# Mutations in a nanobody designed against a Reichenbachiella signal transducing protein

The target was a signal transducing protein from Reichenbachiella, or possibly one domain of it.

Target sequence: MKPLTPFRTYRDPLEAEALMEILQNHNVTFERAFEKSGDLDDYVGSNPFDSDIVIKIAKSDFSKVDALLKESSD

Starting nanobody, numbered sequentially along the chain: QVQLVETGGGLVQPGGSLRLSCTASGYTISSGMMNWVRQAPGKGLEWLSGILVRFDMLYYVDSVKGRFTISRDNAKNTLYLQMNSLQPDDTAVYFCARAIRGYDYYLEFDYWGQGTQVTVSS

The two are predicted to dock like this:
């Protein structure tokens, strides 16, 4: 199995969803990892954004995915 | 039209359990983020839990993590919140809400249910 390498990081889960849909639809293998993004003290309306979502893909797929993202921009 | 209808609220004693349901109509729960939000008397809205449906990514505010479990049943087009170890501070109206677009540091909710009352008292 090729090692999966950080490609994009998102705080917003819905932005991460947009990338992951592209990867899934084009059969690109990926993983996701979660990292704390900092201490957000507002307990109403901020907690889904408490962690960064790191999307990892094989380095050999970076150029392909970059191209797919440019086609779907906006 | 999209409608979300919550059920399962009621009166429970401290330490008790309750399961809330949110049934969607007018669309199939297949993408975006479905969420549980509550409002205690005299307080603002508090986001509790969410699920990024397509990728099964689950989120919980720290105060409910380990006590509350979000889940869904695709066949019934229904979101659930299993609430265990309930305490008086959990007394609130509980809403389900759909977010299909976010901004930095908060979600934009486009549809809300009517809410269901949960009361935790002796």
């Amino acid at each position: 199995m090729k090692p999966l390498t950080p490609f994009r990081t998102y705080r917003d889960p819905l932005e991460a969803e947009a990338l992951m849909e592209i990867l899934q639809n084009h059969n690109v293998t990926f993983e996701r990892a979660f990292e704390k993004s900092g201490d957000l003290d507002d307990y109403v309306g901020s907690n889904p954004f408490d962690s960064d979502i790191v999307i990892k893909i094989a380095k050999s797929d970076f150029s392909k995915v970059d191209a797919l993202l440019k086609e779907s921009s906006d | 039209q999209v409608q979300l209808v919550e059920t399962g609220g009621g009166l429970v004693q401290p330490g008790g359990s309750l399961r809330l349901s949110c049934t969607a109509s007018g669309y199939t729960i297949s993408s975006g983020m479905m969420n549980w939000v509550r409002q205690a008397p005299g307080k603002g809205l508090e986001w509790l839990s969410g699920i990024l449906v397509r990728f099964d990514m689950l989120y919980y505010v720290d105060s409910v993590k380990g006590r509350f479990t979000i889940s869904r049943d695709n066949a019934k087009n229904t979101l659930y919140l299993q609430m265990n170890s309930l305490q008086p501070d959990d007394t609130a109206v509980y809403f389900c809400a759909r977010a299909i677009r976010g901004y930095d540091y908060y979600l934009e909710f486009d549809y809300w249910g009517q809410g269901t009352q949960v009361t935790v008292s002796s």

All structures and outcomes described here were predicted computationally, and none was measured in an experiment.

## S to T at position 31, L to I at 52, R to K at 54, F to Y at 109

In the binder's CDR2, L52 lay against target P13 and E17, while R54 formed a salt bridge with target E21. Binder S31 (CDR1) grazed the target, and F109 (CDR3) made no consistent contact.

The variant was predicted to bind worse than the starting design. It could not be placed reliably on the target, and no single mutation could be blamed.

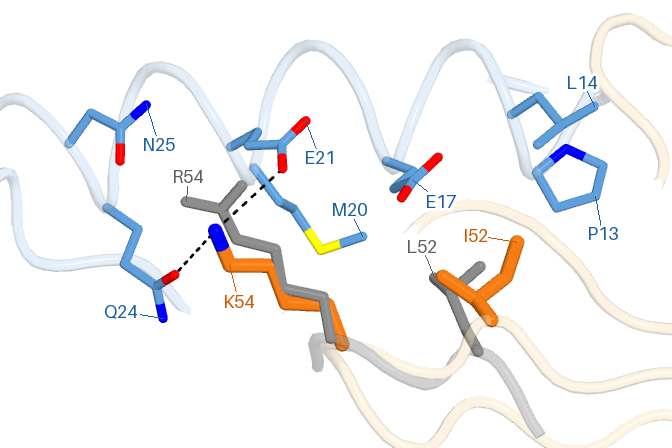
R to K at position 54 and L to I at 52 near target P13, E17 and E21, with old side chains gray, new ones orange and target residues blue. Only one of the repeated predictions is pictured each time, with dashes for its possible hydrogen bonds; the text counts only contacts that most of the models share.

## L to I at position 52, A to V at 99

Binder L52 contacted target P13 and E17, whereas A99 (CDR3) only brushed target L14. The pair was computed to be unfavorable and gave no dependable pose. Both new side chains branch next to the backbone, and either may have fitted poorly.

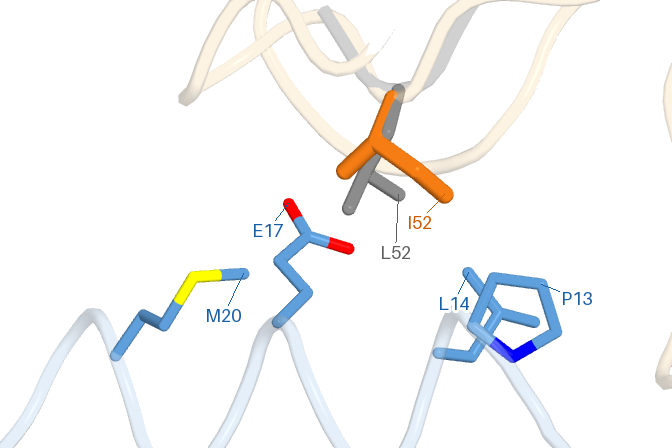
L to I at position 52, beside target P13, L14, E17 and M20.

## L to V at position 107

Binder L107, in CDR3, rested on target P48 and F49. Predicted binding worsened with this single mutation. The pose was uncertain, but valine may be too short to cover that hydrophobic patch.

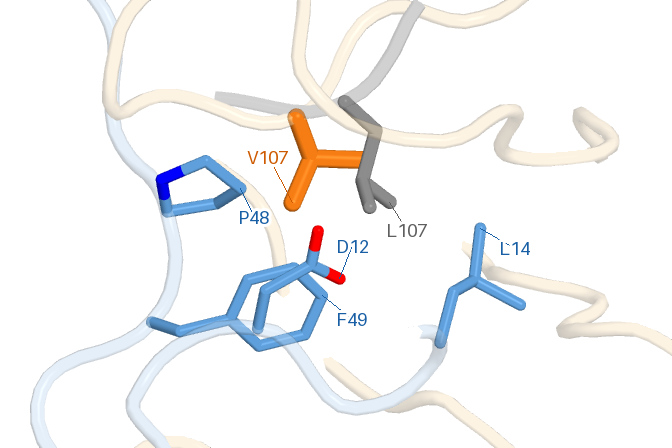
L to V at position 107, near target L14, P48 and F49.

## F to N at position 55, L to G at 107

Binder F55 (CDR2) nestled among target E17, M20, E21, Q24 and F30, with a backbone hydrogen bond to target R32. Binder L107 covered target P48 and F49.

This variant was predicted to bind far worse, and its position was unresolved. Removing nonpolar surface from two separate patches was a likely cause.

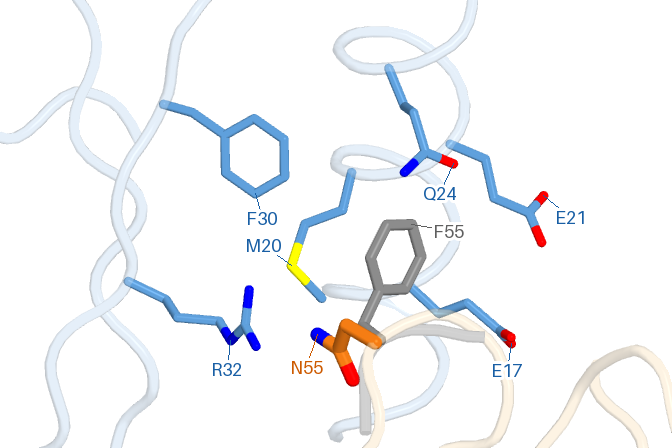
F to N at position 55, superimposed on the earlier pose, with target M20, Q24 and F30.

## L to H at position 52, F to L at 55, I to M at 100, Y to F at 103

Binder L52 and F55 lay along the target helix running through P13, E17 and M20. In CDR3, I100 grazed target L14, and Y103 had no stable partner.

The combination was computed to be strongly unfavorable. No reliable pose emerged, although a more polar residue at 52 or the lost ring at 55 could have disturbed packing against the helix.

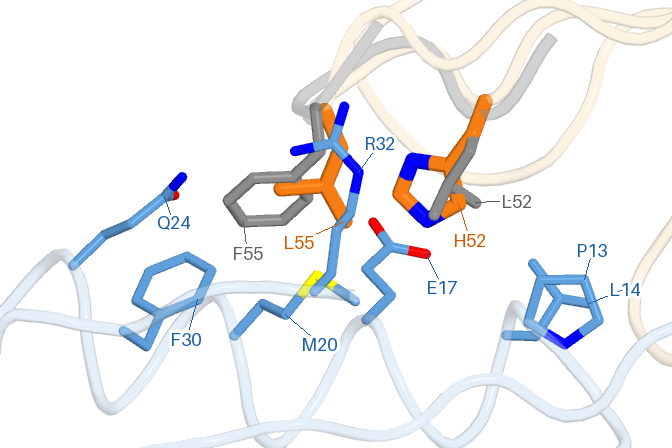
F to L at position 55 and L to H at 52, with target P13, E17, M20 and F30.

## M to L at position 33, M to I at 57

Binder M33 (CDR1) touched target P48, and M57 (CDR2) reached target M20, R32, F34 and I53. Predicted binding was essentially unchanged, and the mutations were not kept.

In a shifted pose, L33 met target L14 and F49, while I57 retained target R32 and F34. These positions appeared to tolerate other hydrophobic residues of similar size.

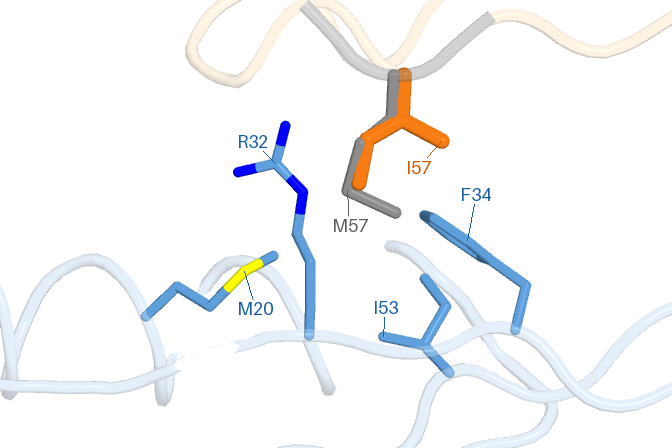
M to I at position 57, among target M20, R32, F34 and I53.

## G to R at position 32, R to L at 54

Binder G32 (CDR1) made a backbone hydrogen bond to target E17. Binder R54 paired with target E21 and hydrogen-bonded to target Q24 and N25.

Together the mutations were computed to be unfavorable, leaving no trustworthy pose. Leucine cannot form a salt bridge, and arginine may have crowded the space around position 32.

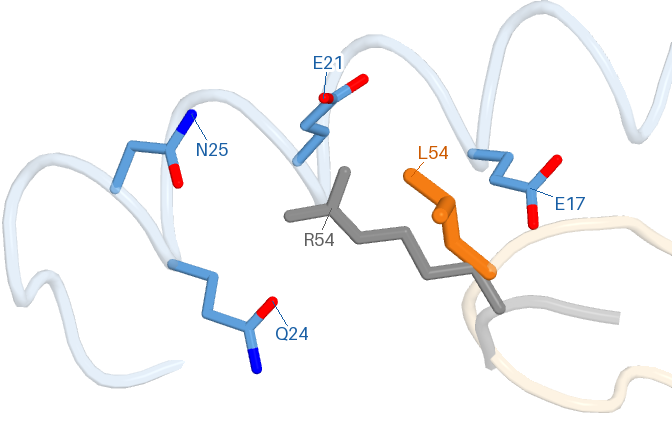
R to L at position 54, near target E21, Q24 and N25.

## R to K at position 54

Binder R54, which engaged target E21, Q24 and N25, was mutated alone. The variant was predicted to bind better and became the best design so far.

K54 kept the packing and salt bridge with target E21 but lacked the hydrogen bonds, and binder M57 lost contact with target R32. The charge pair therefore seemed to matter more than the hydrogen bonds, though the contacts did not explain lysine's advantage.

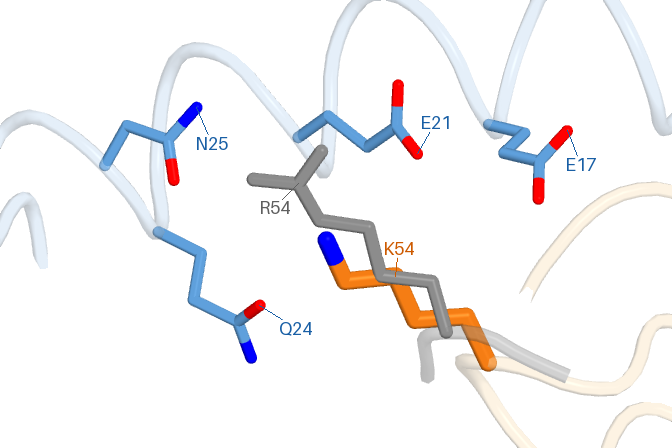
R to K at position 54, near target E21, Q24 and N25.

## L to N at position 58, L to W at 107

Binder L58 (CDR2) formed main-chain hydrogen bonds with target D42 and V44, while L107 sat on target P48 and F49. Binding was predicted to be worse than for the best design so far.

The pose moved and N58 lost steady contact. W107 hydrogen-bonded to target D12 and lay against target P13, L14 and F49. Its bulk may have displaced the binder, or N58 may itself have loosened the backbone pairing.

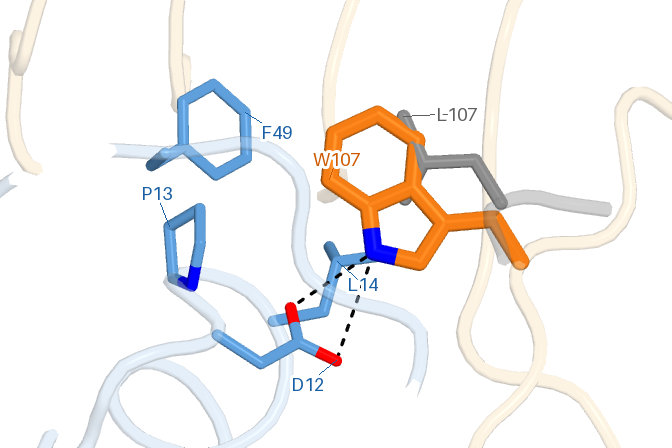
L to W at position 107, with the old binder superimposed on the new pose, near target D12, P13, L14 and F49.

## I to L at position 100, Y to E at 106

Both CDR3 residues were peripheral, with I100 skimming target L14 and Y106 skimming target F49. The pair was computed to be favorable and was carried forward.

L100 and E106 remained just as peripheral. Binder M33 moved from target P48 to target P13 and L14, while binder W47 and Y105 lost contact with target N47 and R11, respectively. Any benefit may have been indirect, through adjustment of the loops.

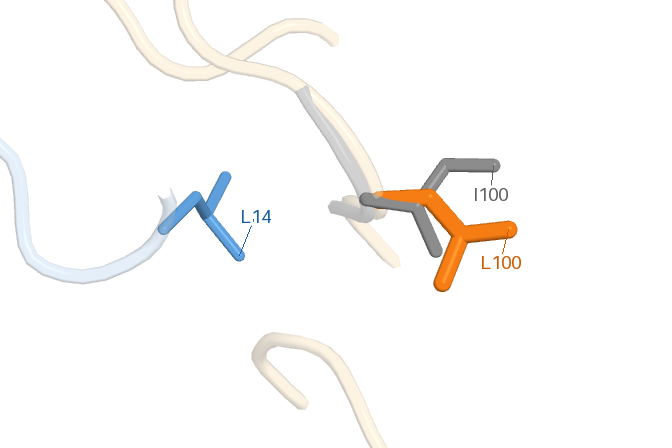
I to L at position 100, beside target L14.

## Y to F at position 105

Binder Y105 (CDR3) now leaned on target F49. The mutation was computed to be about neutral and was not retained. F105 made the same contact, suggesting that the hydroxyl contributed little.

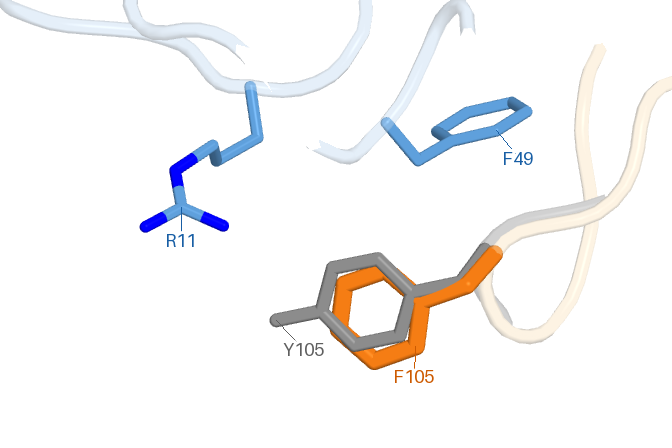
Y to F at position 105, with target R11 and F49.

## L to R at position 52, L to F at 58, Y to T at 59, Y to W at 105

Binder Y59 (CDR2) spanned target P13, V44, G45, N47 and P48. Binder L52 met target P13 and E17, L58 paired with target D42 and V44, and Y105 touched target F49.

Much worse binding was predicted, with no well-defined pose. Plausible causes included burying a charge at 52 and removing the broad ring at 59.

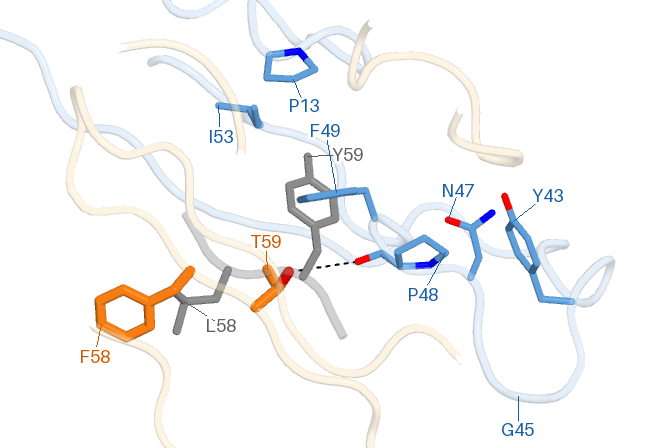
Y to T at position 59 and L to F at 58, near target P13, Y43 and P48.

## Y to F at position 59, Y to S at 105

Binder Y59 bridged target P13 and the target's V44 to P48 segment, and Y105 contacted target F49. The variant was predicted to bind worse.

F59 lay against target P13, F34 and I53, while S105 had no consistent partner. Binder L58 also lost its main-chain bond to target D42. The cost may have come from this wider loosening, so neither residue was shown to be unsuitable in itself.

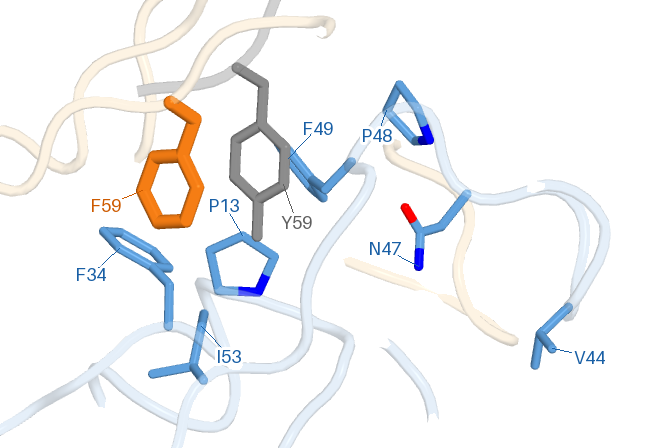
Y to F at position 59, among target P13, F34, P48 and I53.

## G to S at position 102, Y to S at 105

Binder G102 (CDR3) made only glancing contact with target D12, L14 and F49, the last of which also met binder Y105. These mutations were computed to be favorable, and both were kept.

S102 hydrogen-bonded to target D12, and both serines touched target F49. The new bond was a plausible source of the gain, although S102 was never tested alone.

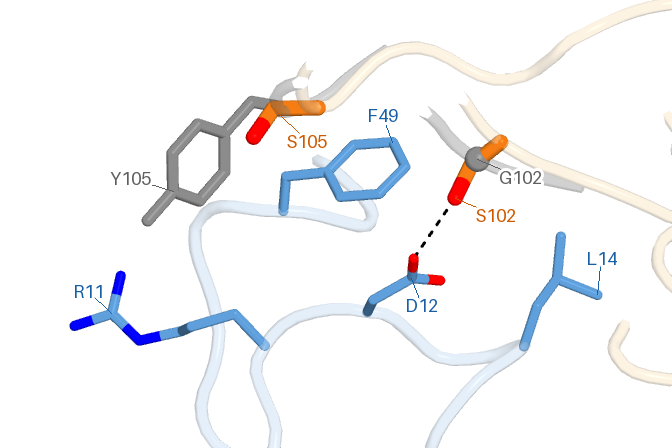
G to S at position 102 and Y to S at 105, near target D12, L14 and F49.

## L to I at position 52, E to S at 106

Binder L52 still rested on target P13 and E17, and E106 lightly touched target F49. Predicted binding fell sharply.

I52 added contact with target L14, and S106 stayed marginal. Elsewhere, binder M33 lost target L14, and L58 lost its main-chain bond to target D42, although other contacts formed. Isoleucine's branching may have altered how CDR2 sat, consistent with the earlier variants containing it.

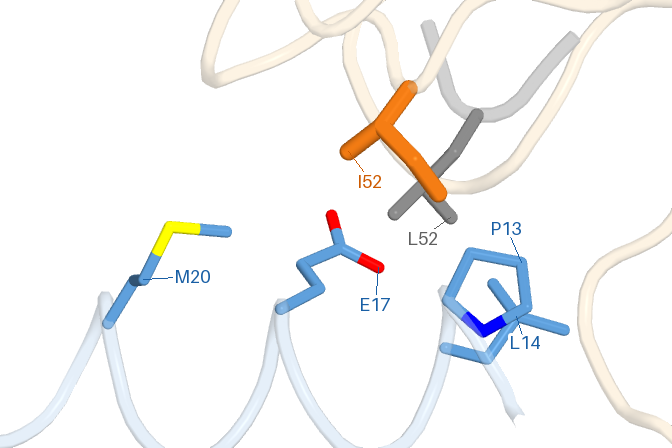
L to I at position 52, with target P13, L14, E17 and M20.

## S to T at position 31, D to R at 56, L to I at 58, Y to F at 59

Binder S31 grazed target E17 and E21, and D56 (CDR2) grazed target R32 and D42. Binder L58 paired with the backbone of target D42 and V44, while Y59 covered target P13, V44, G45, N47 and P48.

The variant was predicted to bind better and replaced the best design so far. I58 now paired with target L40 and D42 and touched target D41, and F59 met target P13, F34 and P48. T31 and R56 remained peripheral. The shifted pairing may have seated the ring better, and arginine may suit the target's acidic D39 to D42 stretch, but the contributions could not be separated.

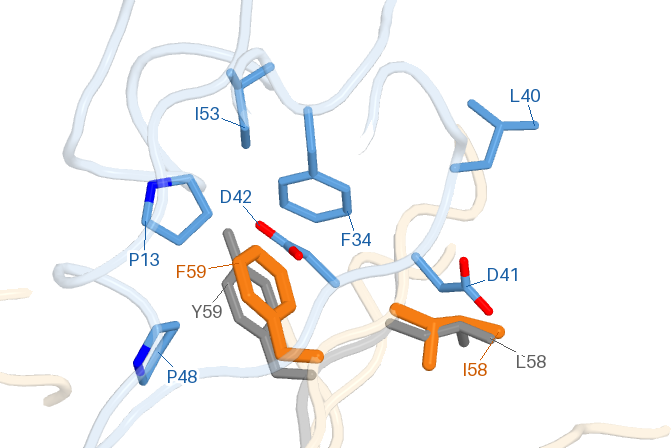
Y to F at position 59 and L to I at 58, with target P13, F34, L40, D41 and D42.

## G to R at position 32

Binder G32 retained its backbone hydrogen bond to target E17. Replacing it was computed to be highly unfavorable. The binder could no longer be positioned with confidence, suggesting too little room for arginine despite the nearby negative charge.

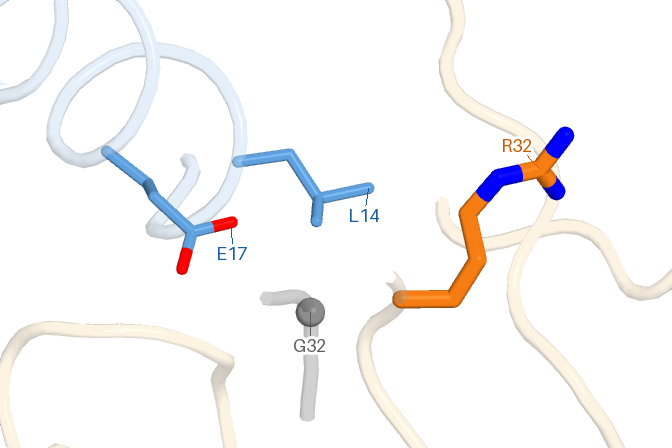
G to R at position 32, beside target L14 and E17.

## F to H at position 55, S to N at 105

Binder F55 contacted target E17, M20, E21, Q24 and F30, and S105 touched target F49. The variant was predicted to bind much worse.

H55 gained hydrogen bonds to target E21 and Q24 but lost target F30 and the backbone bond to target R32. N105 kept target F49, while binder G32 lost its bond to target E17. The new polar contacts probably did not compensate for phenylalanine's hydrophobic fit.

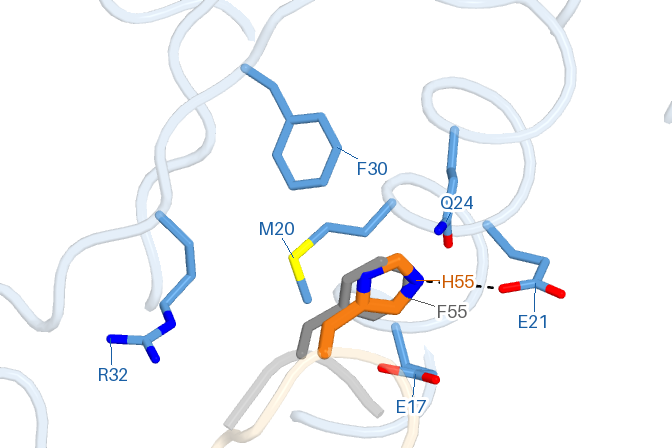
F to H at position 55, among target M20, E21, Q24 and F30.

## The final design and the target's preferences

The overall best design was the variant that introduced T31, R56, I58 and F59, having inherited K54, L100, S102, S105 and E106. It was predicted to bind far better than the starting design, with a confidently modelled interface.

Final sequence: QVQLVETGGGLVQPGGSLRLSCTASGYTISTGMMNWVRQAPGKGLEWLSGILVKFRMIFYVDSVKGRFTISRDNAKNTLYLQMNSLQPDDTAVYFCARALRSYDSELEFDYWGQGTQVTVSS

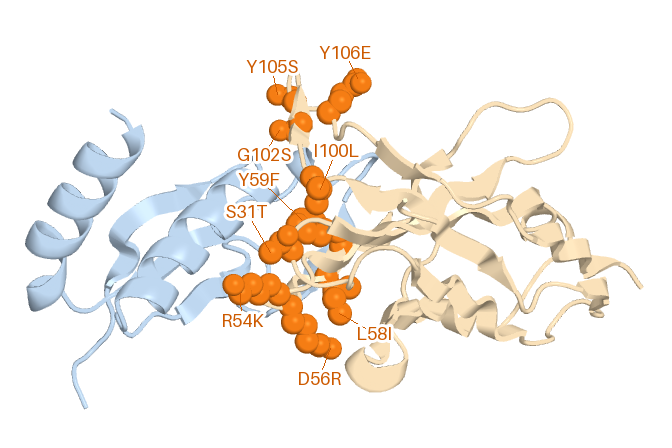
The final complex, with the target pale blue, the binder pale orange and side chains that differ from the start as orange spheres.

The predictions favored an interface led by CDR2. Against the target helix, they favored leucine at binder position 52 on target P13 and E17, lysine at 54 opposite target E21, and phenylalanine at 55 beside target M20 and F30. Glycine at 32 supplied a backbone bond to target E17.

Hydrophobic side chains at binder positions 33, 57 and 59 together covered target P13, F34, P48 and I53, and framework W47 also met target P48. Binder I58, Y60 and D62 paired through their backbones with the target's L40 to V44 segment, where main-chain geometry probably mattered most. In CDR3, the favored design placed leucine at 107 on target P48 and F49 and a small hydrogen-bonding serine at 102 by target D12, while position 105 accepted several residues.

The predictions argued most directly against arginine at 32 and valine at 107, each tested alone. Every variant that replaced L52 or F55 was also computed to be unfavorable. Those replacements always accompanied other mutations, but the pattern favored keeping both residues, even over close chemical relatives.